Scientist: The target is a BolA-like protein from Rhynchospora, and the binder is a nanobody. Here are the two chains, with residues counted straight along each one rather than by an antibody scheme.
Target: MGVTKEEVETTLTSALKPTHLEVIDTSGGCGASFEVEIVSEQFEGKRLLERHRLVNTALAEQMKQIHALSIKKALTPAQWKPEDKPQE
Starting nanobody: QVQLVETGGGLVQTGGSLRLSCKASGRTDSLWAMGWFRQAPGKERDFVAKIDLILDTTTYADSVKGRFTISRDNASNMVYLLMNNLKPEDTAVYYCAATETWHRDGLKESDYKYWGQGTQVTVSS

Predicted structure:
Amino acid sequence: MGVTKEEVETTLTSALKPTHLEVIDTSGGCGASFEVEIVSEQFEGKRLLERHRLVNTALAEQMKQIHALSIKKALTPAQWKPEDKPQE
Amino acid sequence: QVQLVETGGGLVQTGGSLRLSCKASGRTDSLWAMGWFRQAPGKERDFVAKIDLILDTTTYADSVKGRFTISRDNASNMVYLLMNNLKPEDTAVYYCAATETWHRDGLKESDYKYWGQGTQVTVSS
């Protein structure tokens, strides 16, 4: 039994309090691979590598069970523009 | 787009040492890992070592543990492979590899998206 999309969402929400969060299970619902797009004020003043470390730290338990993780965006709210949002 | 360029290959006697370098350029700020693979004539490309650029952890193939060291320079986007106590069996083309996706194992050729052109290492008896 793999990690659920909802578990990833709940964990990241609690840890990073994002203003935008998108989690996609790229393993067809098996919970083996995920893509993450996250916008959080907690990324302010941090380089991209440090932002990725915050996500990795928040998901430390889940990362023991999943096979792959891709962070598509790790932005501050100031960097997050309406035209960058997915439509629909 | 990430480009990788290897340097430091050459001819060395058994017991000798070499240091390979890999320069990453382009959009390198999204890379999770960089590593080294090698391919001897007539063989498949085999894993040698990797470094996780987020966690700063290293992983080595059993055949090189204790002899090879992978390291990085954050400021220059350089990854190094220090190869000590070289043996004729280490003769191969060495390839630098990189990926934007974190993989738990990261030991397979298919786990890496970007590749250098390779540098020849020849260890003589």
How does the starting design sit?

Colleague: Both the structures and the binding changes are computed, by a model that judges predicted interfaces; nothing here is measured. In the modelled complex, the nanobody's CDR3 lies along the target's M63 to L69. There, W102 rests against M63, I66, H67, A68 and L69 and shares a backbone-backbone H-bond with L69. R104 bonds through its side chain to the backbone of I66, and through its own backbone to that of H67. CDR2 places I54 against the target's helical residues L49, H52, R53 and N56, with a backbone H-bond to R53. W32 in CDR1 covers L69 and I71.

Scientist: The first step is T101->I, in CDR3 beside W102. Does it favour or disfavour binding to the target?

Colleague: It disfavours binding, by the prediction, so the starting design stays the current lead. T101 has only marginal contact with the target's A68, L69 and S70, and I101 gets no reliable placement. Perhaps a greasier, slightly bulkier side chain suits this spot poorly.

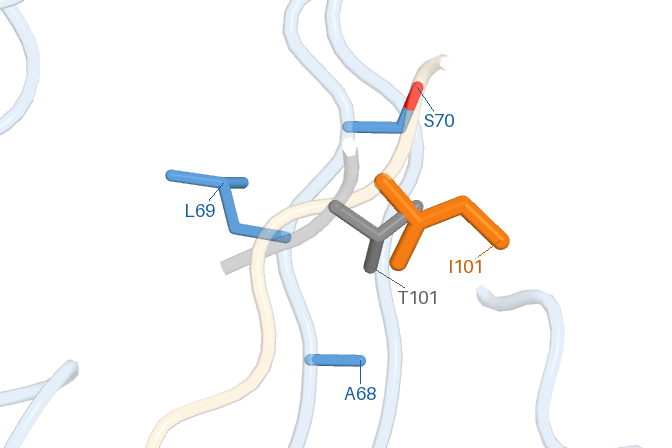
Close-up of T101->I, old side chain gray and new one orange, with the target's A68, L69 and S70 in blue. Throughout, dashed lines are the polar contacts of just the one model drawn; the text follows the consensus of the predictions, so the two can differ.

Scientist: Next is I54->V, in CDR2. Should it be considered a gain-of-binding variant?

Colleague: Yes, it is predicted to gain binding, and V54 is carried forward. V54 gives up contact with the target's H52 and N56 but stays against L49 and R53 and keeps its backbone H-bond to R53. Meanwhile W32 picks up H52. A smaller hydrophobic side chain seems to be enough here, though the contacts don't fully explain a gain.

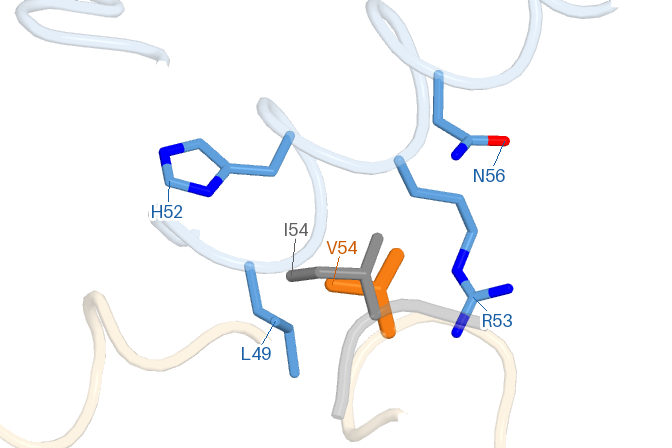
Close-up of I54->V, with the target's L49, H52, R53 and N56.

Scientist: Now R104->G, in CDR3. What's it likely to do to binding?

Colleague: Likely diminish it, and by a large margin in the model; the current lead stands. In that lead, R104's side chain H-bonds to the backbone of the target's K64, Q65 and I66, while its backbone pairs with H67. Glycine has no side chain to make the first set of bonds, which probably accounts for much of the loss. The model finds no dependable position for G104.

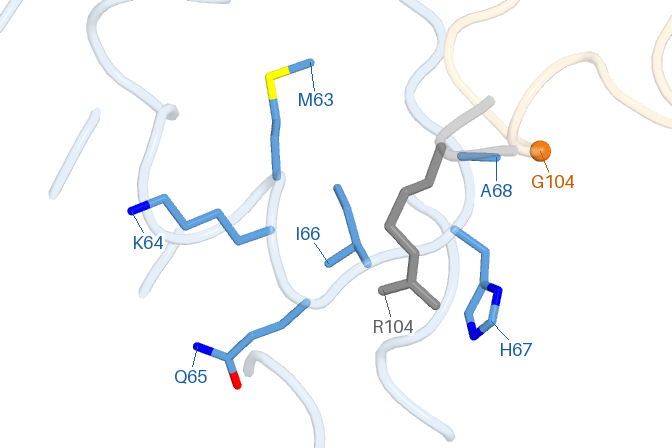
Close-up of R104->G, the variant laid onto the earlier design's pose, with the target's M63, K64, Q65, I66, H67 and A68.

Scientist: R104->L puts a sizeable side chain back at that position. What's your best estimate: does it strengthen, weaken or preserve binding to the target?

Colleague: It weakens it, by this computed estimate, and again heavily, so R104 stays. Leucine has bulk but cannot H-bond through its side chain, so it can't replace the arginine's bonds to the backbone of K64, Q65 and I66. Its placement is also uncertain. Bulk alone doesn't appear to do the job.

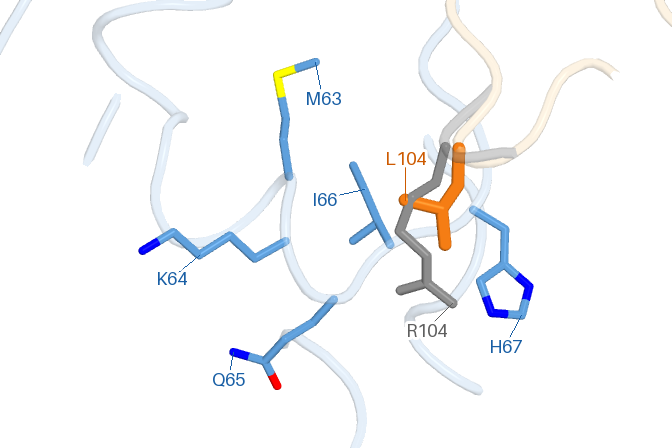
Close-up of R104->L, with the target's M63, K64, Q65, I66 and H67.

Scientist: And R104->E, which is polar but negatively charged? Does it favour or disfavour binding?

Colleague: It strongly disfavours binding in the prediction, and the current lead is unchanged. Glutamate can H-bond, but it reverses the charge, and the model offers no trustworthy position for it. The inference is that a side chain of opposite charge can't stand in for arginine here.

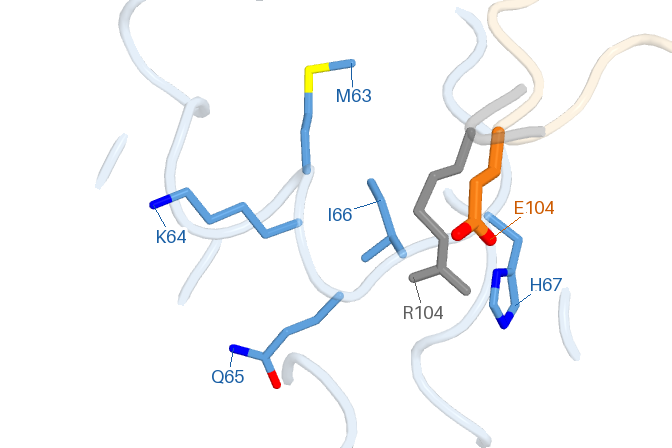
Close-up of R104->E, with the target's M63, K64, Q65, I66 and H67.

Scientist: Back in CDR2, the step is L55->K. Is that a gain-of-binding variant?

Colleague: No, binding is predicted to be neutral, so L55 is kept. Both leucine and lysine rest against the target's N56 and nothing else. With so small a contact, swapping grease for a positive charge seems to matter little.

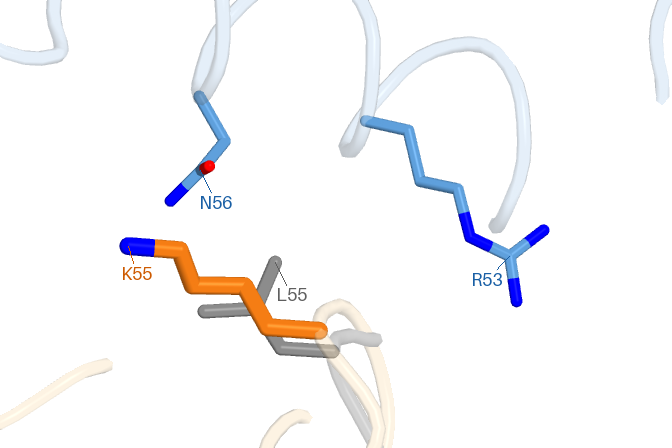
Close-up of L55->K, with the target's R53 and N56.

Scientist: T101->F brings an aromatic ring to CDR3. What's it likely to do to binding?

Colleague: Likely diminish it, with a large predicted loss; T101 stays. The threonine sits against the target's S70, whereas F101 has no settled position in the model. That fits the earlier isoleucine result: this spot may have little room for bulk.

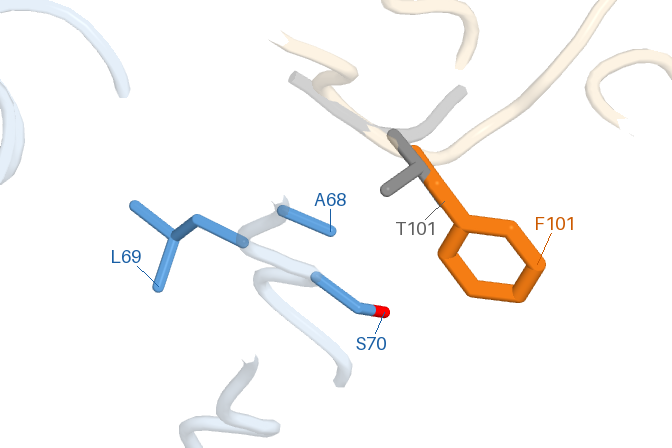
Close-up of T101->F, with the target's A68, L69 and S70.

Scientist: W102->Y trades one aromatic for a smaller one. Would you say it strengthens, weakens or preserves binding?

Colleague: Weakens, by this modelled estimate, so W102 remains. Y102 keeps the backbone pairing with the target's L69 and still touches M63, A68 and L69, but loses I66 and H67. R104 also loses its H-bond to the backbone of I66. A smaller ring probably covers less of this surface.

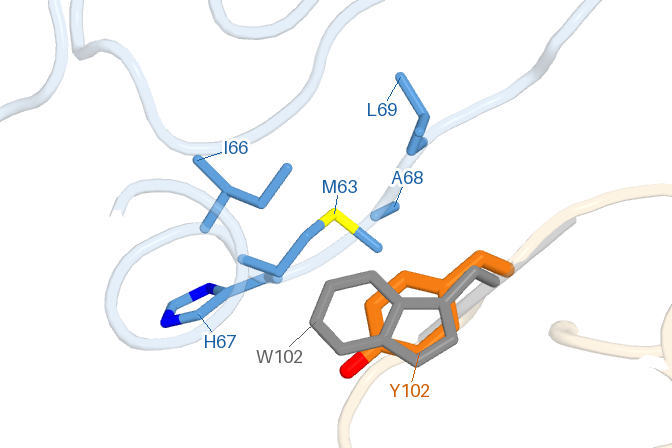
Close-up of W102->Y, with the target's M63, I66, H67, A68 and L69.

Scientist: W32->V is a much bigger cut in size, in CDR1. Does it favour binding to the target or disfavour it?

Colleague: It favours binding, by the prediction, and V32 joins V54 in the current lead. W32 touches the target's H52 and I71; V32 keeps only H52. Elsewhere, the binder's L53 gains contact with L49 and a backbone H-bond to R53, and V54 reaches N56, while W102 lets go of I66. Perhaps the smaller side chain lets CDR2 settle closer.

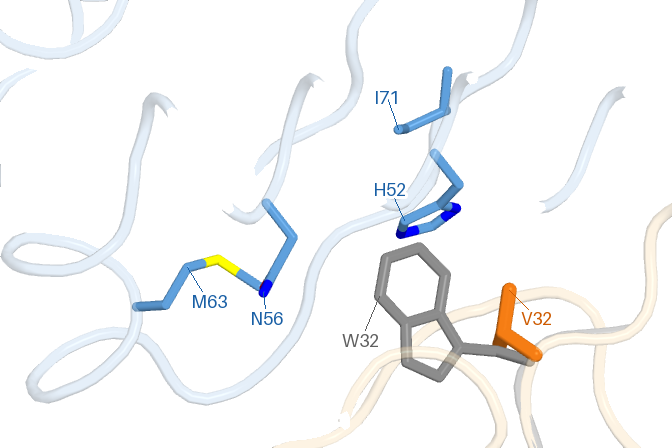
Close-up of W32->V, with the target's H52, N56, M63 and I71.

Scientist: R104->S is small and polar. Should it be considered a gain-of-binding variant?

Colleague: No, it is predicted to lose binding, plainly though not drastically, and R104 stays. S104 keeps the backbone pairing and contact with the target's H67, but the bonds to the backbone of K64, Q65 and I66 vanish. W102 also loses L69, and H103 loses A68. Serine is probably too short to do the arginine's work.

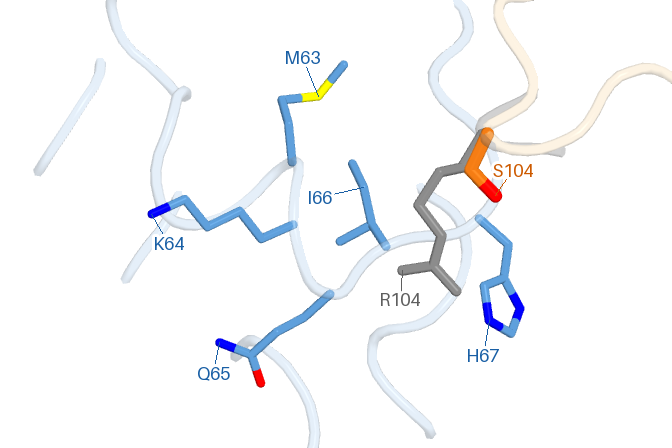
Close-up of R104->S, with the target's M63, K64, Q65, I66 and H67.

Scientist: In CDR1, the step is S30->I. What's the likely effect on binding?

Colleague: Likely nothing, in the model's view, so S30 stays. Either residue only grazes the target's L48. The binder's D56 does lose a salt bridge with the target's R53, yet the prediction hardly moves, and the contacts don't say what makes up for it.

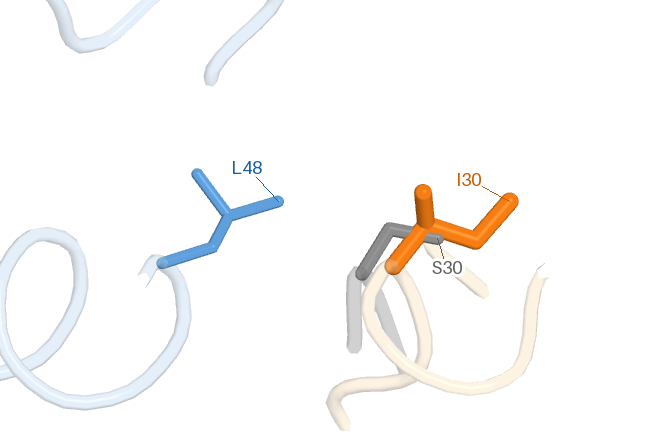
Close-up of S30->I, with the target's L48.

Scientist: R104->E comes round again, now on a lead carrying V54 and V32. Does it strengthen, weaken or preserve binding this time?

Colleague: Weakens, by this computed estimate, and once more by a lot; the current lead holds. This time E104 does keep its contacts with the target's H67, including the backbone pairing. What goes is the bonding to the backbone of K64, Q65 and I66, so that is the likeliest source of the loss.

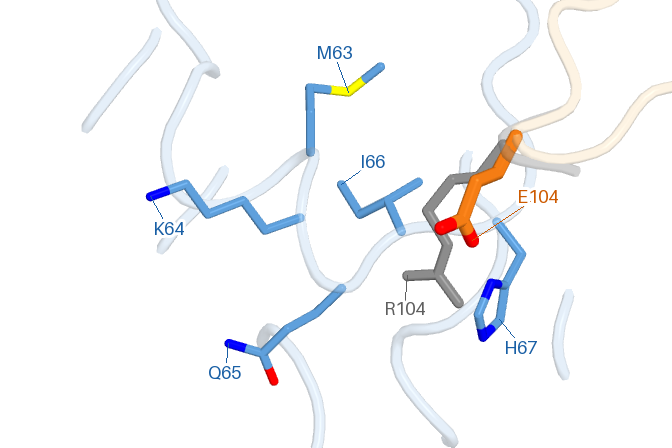
Close-up of R104->E on the later lead, with the target's M63, K64, Q65, I66 and H67.

Scientist: L55->A trims the CDR2 leucine. Does that favour or disfavour binding?

Colleague: It favours binding, by the prediction, and A55 is carried forward. L55 has only a faint contact with the target's N56, and A55 has none that lasts. Around it, D29 gains L48 and W102 regains I66, but L53 loses both L49 and its backbone H-bond to R53, and V54 loses N56. That is a trade, and it doesn't clearly explain the gain.

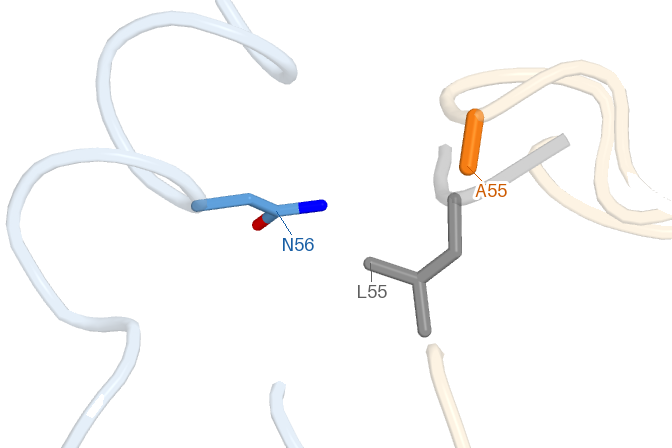
Close-up of L55->A, with the target's N56.

Scientist: L107->E is further along CDR3. Is it a gain-of-binding variant?

Colleague: Yes, it is predicted to gain binding, and E107 enters the current lead. Neither side chain has a steady contact with the target, so the contacts offer no reason. A charged residue may simply suit an exposed position better than a greasy one, but that is a guess.

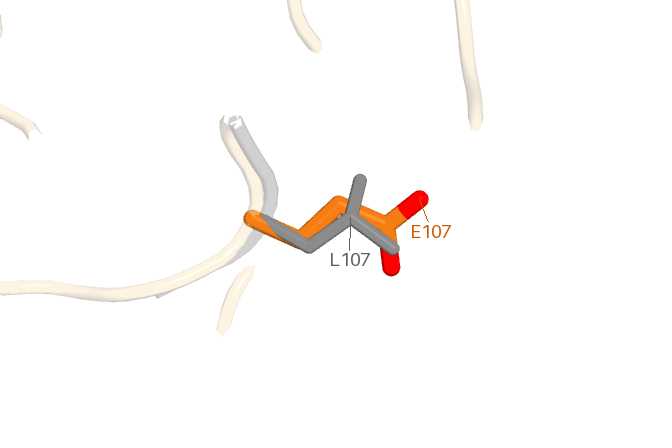
Close-up of L107->E, where no target residue is close enough to be drawn.

Scientist: L31->R adds a positive charge in CDR1. What's it likely to do?

Colleague: Likely nothing, by the prediction, so L31 stays. Both residues sit at the fringe, with a slight brush against the target's L49. A side chain so little involved probably has little to gain or lose.

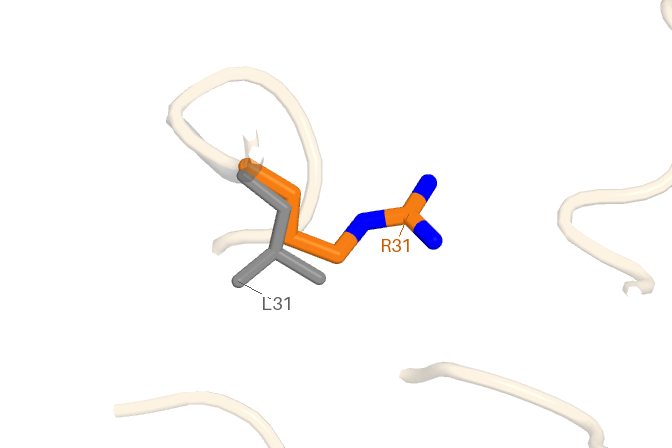
Close-up of L31->R, where no target residue is close enough to be drawn.

Scientist: T101->Y offers a ring with a hydroxyl. Does it strengthen, weaken or preserve binding?

Colleague: Weakens, by this modelled estimate, and severely; T101 is kept. Threonine's contact with the target's S70 is replaced by a side chain the model can't place reliably. The hydroxyl doesn't rescue the ring, so size looks like the likelier problem.

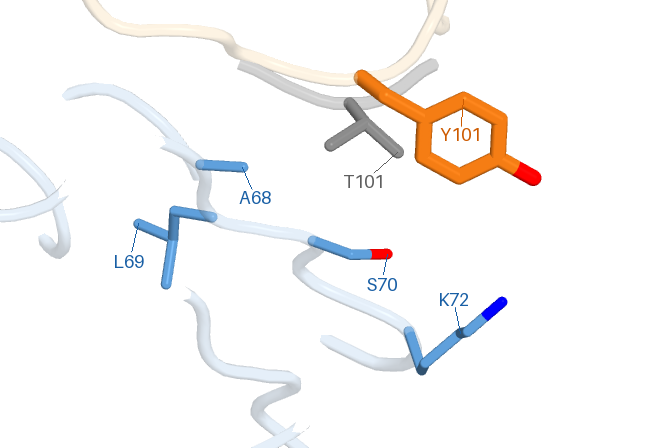
Close-up of T101->Y, with the target's A68, L69, S70 and K72.

Scientist: Which design stands as the overall best, then?

Colleague: The one carrying V32, V54, A55 and E107. It is predicted to bind far better than the start, and its modelled interface is confident, though whether it binds in reality is unknown.
Final nanobody: QVQLVETGGGLVQTGGSLRLSCKASGRTDSLVAMGWFRQAPGKERDFVAKIDLVADTTTYADSVKGRFTISRDNASNMVYLLMNNLKPEDTAVYYCAATETWHRDGEKESDYKYWGQGTQVTVSS

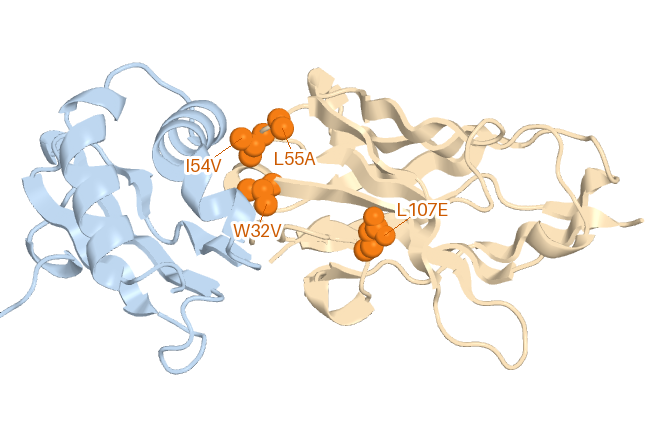
The whole final complex, target pale blue and binder pale orange, with the side chains that differ from the start as orange spheres.

Scientist: So what does this target want from a binder?

Colleague: The predictions favor a CDR3 that carries most of the interface. Position 104 wants arginine, whose long, positive side chain bonds to the backbone of the target's K64, Q65 and I66; glycine, leucine, glutamate and serine all lose. Position 102 wants a broad aromatic against M63, I66, A68 and L69, with tryptophan ahead of tyrosine. Position 101, beside S70, wants threonine's small, polar side chain; isoleucine, phenylalanine and tyrosine are best avoided.

Scientist: And the other loops?

Colleague: In CDR2, position 54 favors a compact hydrophobic, valine over isoleucine, against H52 and R53, with its backbone bonded to R53. Less bulk also helps at 32, where valine beats tryptophan, and at 55, where alanine gains but lysine is neutral. Positions 30 and 31 tolerate the one change tried at each. Glutamate at 107 is favored too, for reasons the contacts don't show.